# Fitting a minibinder to an ArsR family regulator

The binder covered a largely helical surface of its target, an ArsR family transcriptional regulator from Gammaproteobacteria. This surface combined hydrophobic side chains near the N-terminus, a short turn flanked by basic residues, and a leucine- and isoleucine-bearing helix from later in the chain.

Target sequence: MELETVAKVLKELGHPVRLKVYKEITKAGYTGIPVGDIQAKVNIPASTLTHHISALVSAKLVKQRRVGRVLFCAIEYGALEAVIEYLTSECCINEQPTDQ

Starting minibinder, 77 residues: GDEDDEEVLEKVTLEQFKEFLQTADFQKARTRLLRAFDKFRQNNSDEAADEFIEALAGLVKAFKEFAKKVKEEEEES

Backbone model:
Amino acid sequence: MELETVAKVLKELGHPVRLKVYKEITKAGYTGIPVGDIQAKVNIPASTLTHHISALVSAKLVKQRRVGRVLFCAIEYGALEAVIEYLTSECCINEQPTDQ
Amino acid sequence: GDEDDEEVLEKVTLEQFKEFLQTADFQKARTRLLRAFDKFRQNNSDEAADEFIEALAGLVKAFKEFAKKVKEEEEES
């Protein structure tokens, strides 16, 4: 459930190249960064970059938007904030049956 | 290579992940990450973004080191 989701996020970020991709998207802020600019900064084949971006989108860490012919990637805070909130609360405890 | 690190994390069970959350290395990395994320949310500067990503990388590194230790213990026993 929530623990499994947190584990999945950390496993996804365990790919060094993927973490590097995530870093570039994070630094671009709310406006995002074109996929071509990410490729130039990370210097990997386009198909490889597409796989990493797809993984980040699937984990809800990155959002894509198309503006004309350009595909932008931007950081998505919702899932990241949920993971952070989980880690901030009384994390790491066994779930109590009283949870709604 | 970095491919071995990716494989070792994929083999971590949920039970082993729960064990990682009890380690001092996790708690230290968690504290750093929470502080860096809060700062990054407040100002969004390039420096704050770098600190956030470094803290996140530190948590991932702690997880990788835990996973390698667990794998080594399984092989030695």

All structures and outcomes here came from computational prediction, with nothing measured in an assay. Each variant was made from the working design, the best one up to that point, and compared with it. Edits always refer to the binder.

## Variant 1

E6Y, E10Q, N44R and I53F together improved predicted binding. In helix 4, Phe53 kept isoleucine's contacts with target Tyr22 and Lys23 but exchanged Thr26 for Leu19. The loop residue Arg44 reached target Tyr30 and hydrogen-bonded to Tyr77, which asparagine had only brushed.

In helix 1, Gln10 gained a hydrogen bond to the backbone of target Lys11. Tyr6 lay against target Gly14 and His15, giving up glutamate's hydrogen bond to the histidine. The gains apparently outweighed the losses, which included a salt bridge from binder Asp50 to target Lys27. All four edits were carried forward.

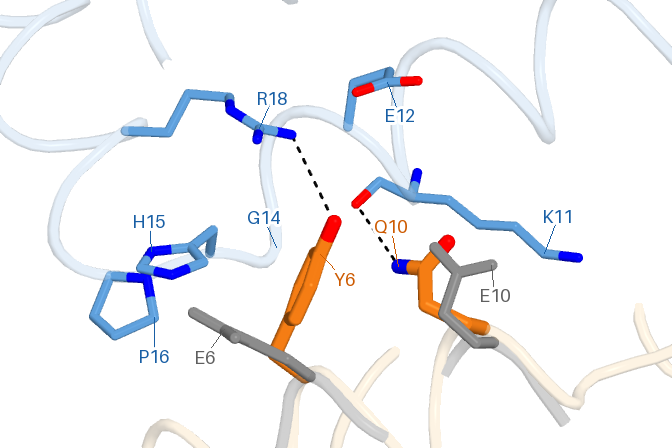
E6Y and E10Q near target Lys11, Gly14 and His15, with old side chains in gray, new ones in orange and target residues in blue. The close-ups each come from a single predicted structure, whose polar contacts are dashed; the description keeps to bonds found in a majority of the models.

## Variant 2

Q10E, F53E and K64H were predicted to weaken binding greatly. Glu53 lost the ring's contacts with target Leu19 and Tyr22, a patch probably ill suited to a carboxylate. Glu10 and His64 also gave up hydrogen bonds to the target backbone at Lys11 and Gly14, respectively, so any of the edits could have contributed.

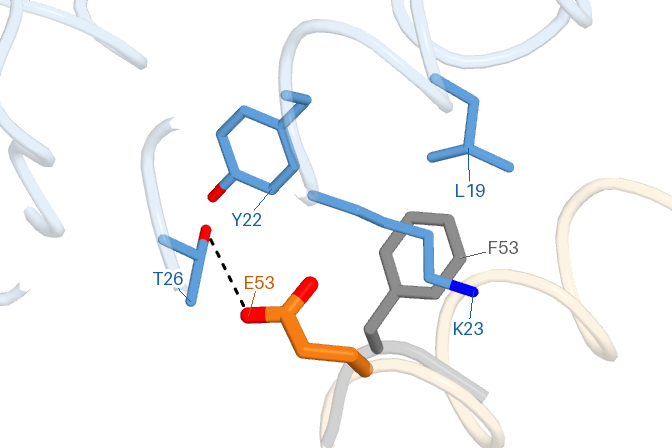
F53E beside target Leu19, Tyr22, Lys23 and Thr26.

## Variant 3

With Q22R, F40L and R44Y, the variant scored below the working design. Leu40 no longer reached target Tyr77. Tyr44 merely grazed target Gly29, where arginine had engaged Tyr30 and Tyr77. Binder position 22 made no lasting contact in either form, which points to the other edits.

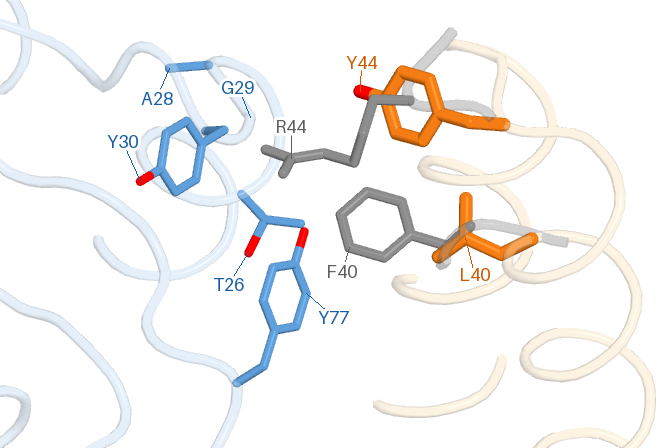
R44Y and F40L near target Gly29, Tyr30 and Tyr77.

## Variant 4

Predicted binding was sharply reduced by L9Q, F17I, F26V and L56Y. In helix 2, Phe17 had spanned target Leu3, Val6, Ala7 and Leu10, whereas isoleucine reached only Ala7. Val26 lost target Leu87 and Tyr56 lost target Tyr22, while Gln9 stayed against target Lys11. Shrinking the two phenylalanines probably left hydrophobic surface poorly covered.

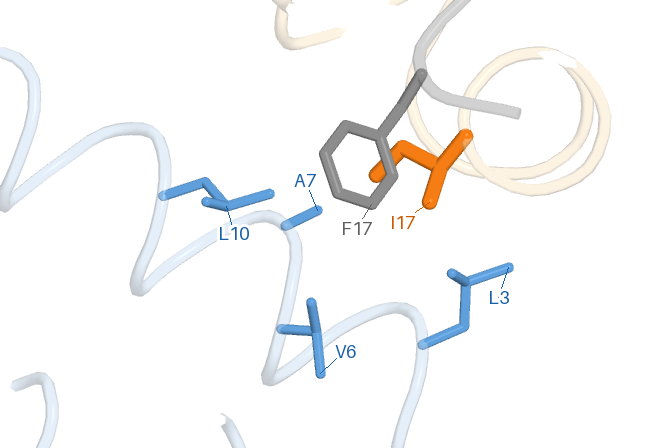
F17I against target Leu3, Val6, Ala7 and Leu10.

## Variant 5

D2E, Y6K, K18N and R30E were expected to reduce affinity severely. Previously, binder Asp2 and Tyr6 had covered the target's Gly14 to Pro16 turn, Lys18 had touched target Leu3, and Arg30 had hydrogen-bonded to the backbone of target Leu87. The variant could not be placed reliably on the target, so its contacts offered no explanation.

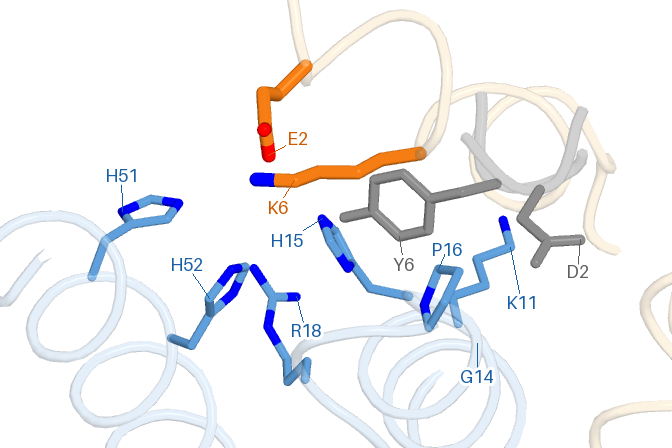
Y6K and D2E with target Gly14, His15, Pro16 and Arg18.

## Variant 6

The pair L9Y and D50T scored far below the working design. Leu9 had rested on target Lys11, while tyrosine met Gly14 instead. Thr50 lost a marginal contact with target Lys27, and binder Leu34 parted from target Thr88. These modest changes did not readily explain so large a drop.

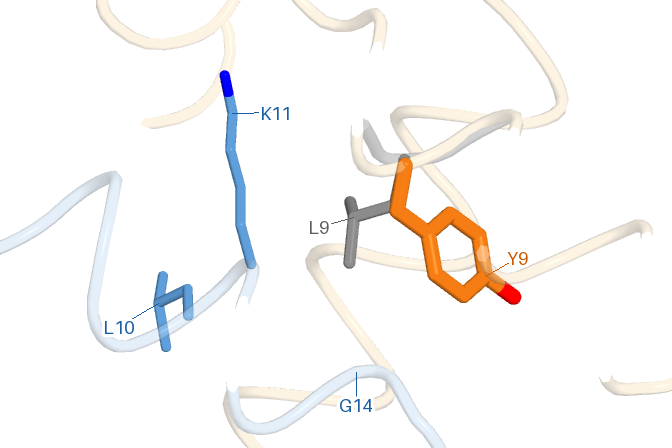
L9Y near target Leu10, Lys11 and Gly14.

## Variant 7

F37Y, F40Y, L56A and K64A were predicted to be harmful in combination. In helix 3, Phe37 had contacted target Tyr77, Leu80, Glu81 and Ile84, but tyrosine kept only Ile84. The alanines removed Leu56's packing against target Leu13 and Tyr22 and Lys64's hydrogen bond to target Gly14. A new hydrogen bond from Tyr40 to the backbone of target Thr26 apparently could not compensate.

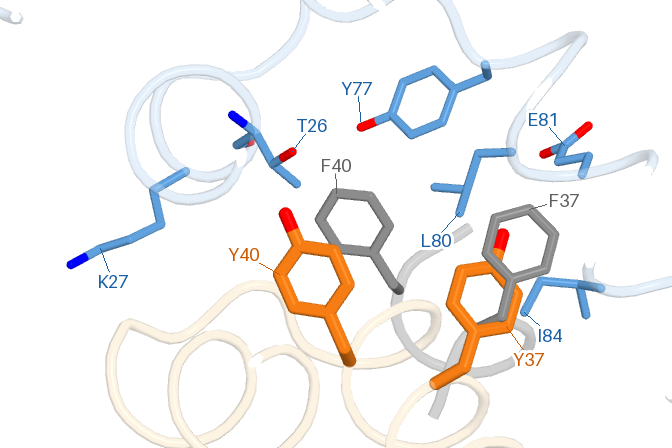
F37Y and F40Y among target Thr26, Tyr77, Leu80, Glu81 and Ile84.

## Variant 8

Q22A, A49E and L59F reduced predicted binding. Phe59 kept leucine's contact with target Leu10 and added Leu87, Glu49 settled against target Lys27, and binder position 22 remained off the interface. Although Arg44 lost target Tyr30, contacts were mostly gained, leaving the result unexplained.

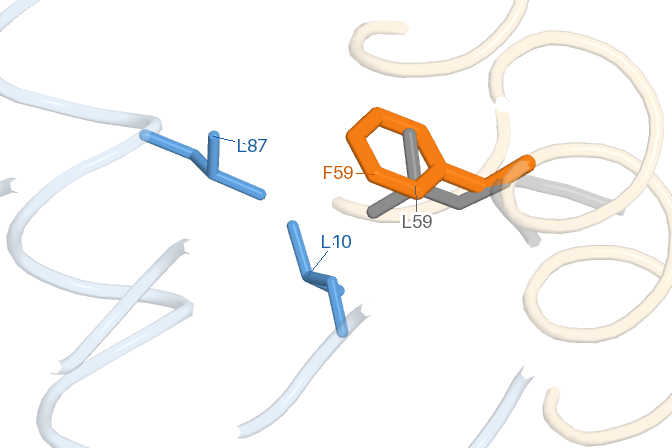
L59F with target Leu10 and Leu87.

## Variant 9

The combination of F40L, R44K, E54A and K64D was predicted to weaken binding. Leu40 again lost target Tyr77, and Lys44 failed to keep arginine's hydrogen bond to it, suggesting that positive charge alone did not replace the guanidinium group. Asp64, short and unable to donate a side-chain hydrogen bond, lost target Gly14. Binder position 54 had no steady partner on the target before or after.

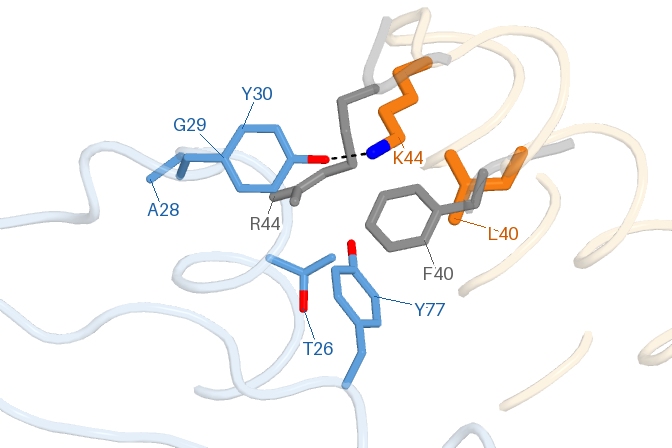
R44K and F40L beside target Tyr30 and Tyr77.

## Variant 10

F40Y, L59M and F63P were expected to reduce affinity greatly. Proline removed Phe63's packing against target Leu10 and Lys11 and, lacking a backbone amide hydrogen, may also have disturbed helix 4. It was the likeliest cause, since Met59 still touched target Leu10 and Tyr40 traded packing against target Tyr77 for a hydrogen bond to the Thr26 backbone.

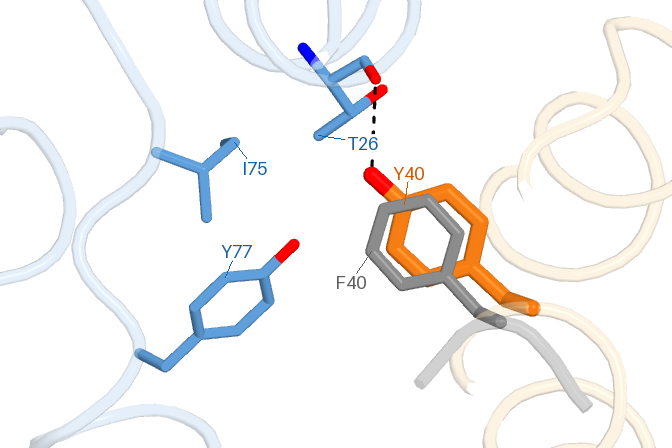
F40Y near target Thr26, Ile75 and Tyr77.

## Variant 11

Y6L and V60L were predicted to strengthen binding. In helix 4, Val60 had touched only target Leu13, while the longer leucine also reached Leu10, Gly14 and Leu19. Leu6 preserved tyrosine's packing against target Gly14 and His15. Elsewhere, Arg30 gained a hydrogen bond to the backbone of target Thr88, and Gln10 lost its bond to target Lys11.

Better filling of a hydrophobic hollow by Leu60 was a plausible explanation, although that edit was not tested alone. Both edits entered the working design.

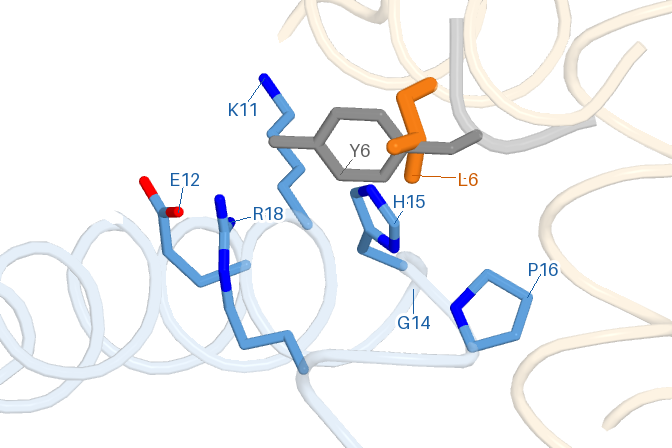
Y6L beside target Gly14, His15 and Arg18.

## Variant 12

E3Y, L6Y and F20W were expected to enhance affinity. The restored Tyr6 covered target Gly14 and His15 and now hydrogen-bonded to Arg18, which a leucine side chain cannot do. In helix 2, the larger ring system of Trp20 reached target Leu10, where phenylalanine had made no lasting contact. Binder Leu59 lost that same leucine, Gln10 regained its bond to target Lys11, and Tyr3 had no steady target contact. All three edits were kept, with their separate contributions unresolved.

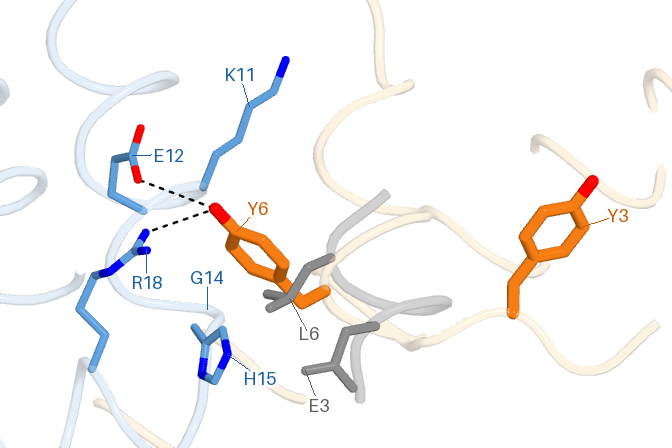
L6Y and E3Y near target Gly14, His15 and Arg18.

## Variant 13

With Q27L and L60R, predicted binding was greatly reduced. Arg60 hydrogen-bonded to the backbone of target Gly14 and touched Pro16, but abandoned Leu10, Leu13 and Leu19. Binder Lys64 lost its own hold on that glycine. A charged side chain probably suited the leucine-lined hollow poorly, despite Leu27's closer contact with target Cys91 elsewhere.

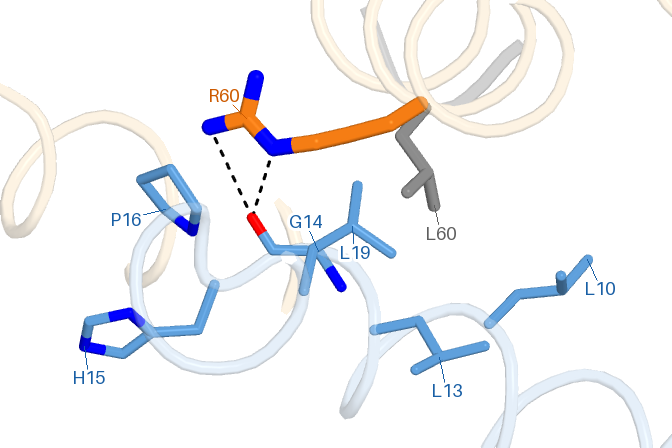
L60R among target Leu10, Leu13, Gly14, Pro16 and Leu19.

## Variant 14

The helix 3 edits L34E and F37I scored below the working design. Glu34 still lay against target Thr88, while Ile37 kept target Ile84 but lost Glu81, which formed a salt bridge with binder Arg41. Both edits removed nonpolar surface facing this target helix, which may account for the decline.

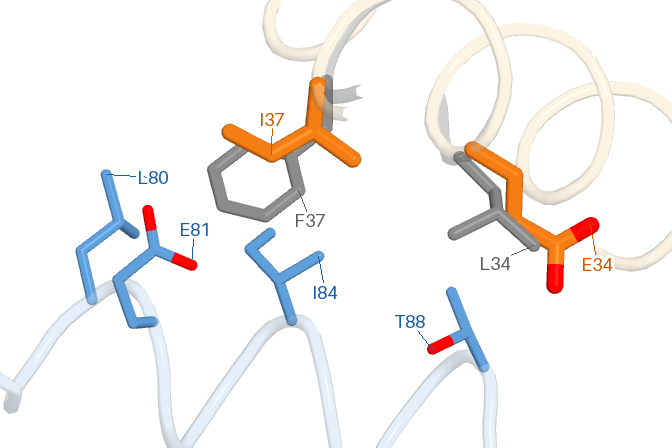
F37I and L34E opposite target Leu80, Glu81, Ile84 and Thr88.

## Variant 15

Y6H, F37Y and L60Y were predicted to be very harmful. Each new residue formed a hydrogen bond: His6 to the backbone of target Lys11, Tyr37 to target Glu81, and Tyr60 to the backbone of target Leu10. However, His6 lost target Gly14 and Arg18, and Tyr60 lost target Leu19. Binder Phe17 and Trp20 also parted from target Val6 and Leu10, respectively, suggesting that the bulky Tyr60 disturbed neighbouring packing.

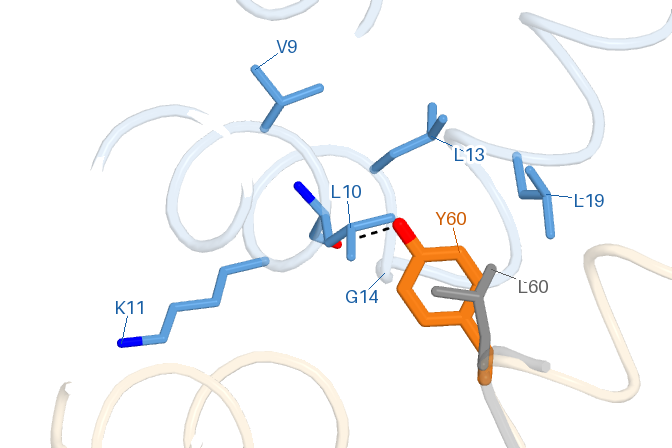
L60Y with target Leu10, Leu13, Gly14 and Leu19.

## Variant 16

Q10M, D46S, D50E and K64R together scored far below the working design. There, Asp46 and Asp50 at the start of helix 4 had formed salt bridges with target Lys27, and Asp50 also with target Lys23. Neither Ser46 nor the still acidic Glu50 kept them. Met10 lost glutamine's hydrogen bond to target Lys11, whereas Arg64 retained the one to target Gly14. The missing polar links were the probable cost.

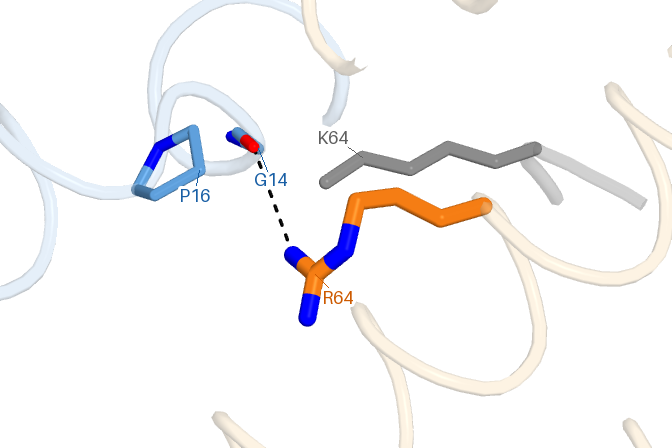
K64R beside target Gly14 and Pro16.

## Variant 17

L14F, D50N and L60F were predicted to weaken binding sharply. Phe14 and Phe60 touched the same target residues as the leucines they replaced, but neutral Asn50 lost the salt bridges to target Lys23 and Lys27. As in variant 15, binder Phe17 lost target Val6 and Trp20 lost target Leu10, again hinting at crowding by a ring at position 60. Tyr6's hydrogen bond to target Arg18 also disappeared.

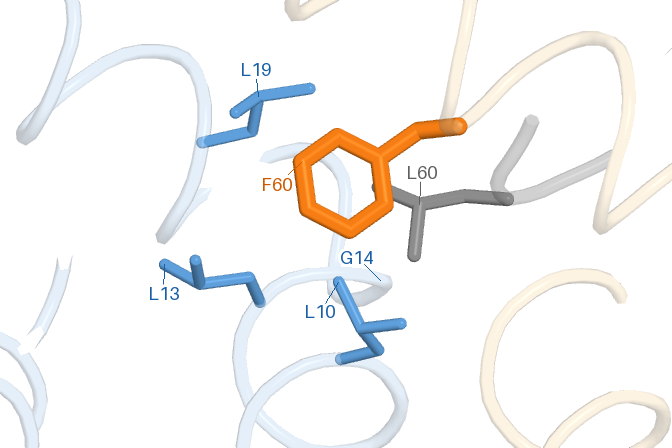
L60F among target Leu10, Leu13, Gly14 and Leu19.

## The final design

Variant 12 was the best overall, with predicted binding greatly improved over the start. It carried E3Y, E6Y, E10Q, F20W, N44R, I53F and V60L.

Final sequence: GDYDDYEVLQKVTLEQFKEWLQTADFQKARTRLLRAFDKFRQNRSDEAADEFFEALAGLLKAFKEFAKKVKEEEEES

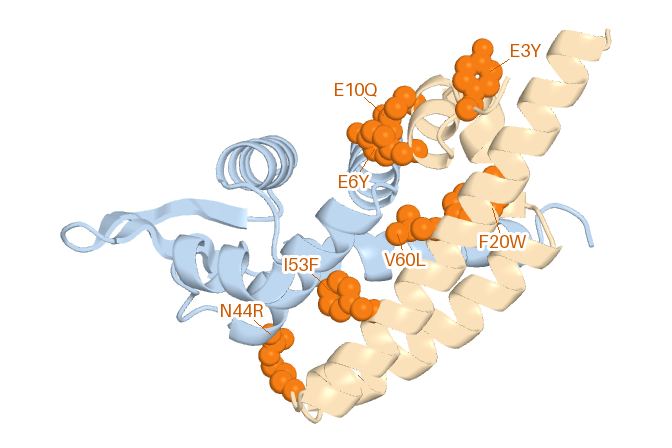
The final complex, with the target in pale blue, the binder in pale orange and side chains that differ from the start as orange spheres.

## What this target wants from a binder

Because edits always came in groups, the preferences at single positions remain inferences. The predictions favored a broad hydrophobic interface, with binder Phe17, Trp20 and Phe63 around target Leu10, Phe53 on target Leu19 and Tyr22, and Phe26 and Phe37 on target Leu87 and Ile84, respectively. At binder position 60 they favored leucine, which reached further than valine without the bulk of a ring.

Around this core, the favored polar groups were Gln10 and Lys64 for the target backbone at Lys11 and Gly14, Tyr6 for target Arg18, and Asp46 and Asp50 for the basic patch at target Lys23 and Lys27. Keeping Phe40 and Arg44, which finished beside target Thr26, was also favored.

The predictions argued against shrinking the interface phenylalanines, placing charge at binder position 53 or 60, putting a ring at 60 or proline at 63, and replacing the salt-bridging aspartates. They favored close hydrophobic packing over new hydrogen bonds gained at its expense.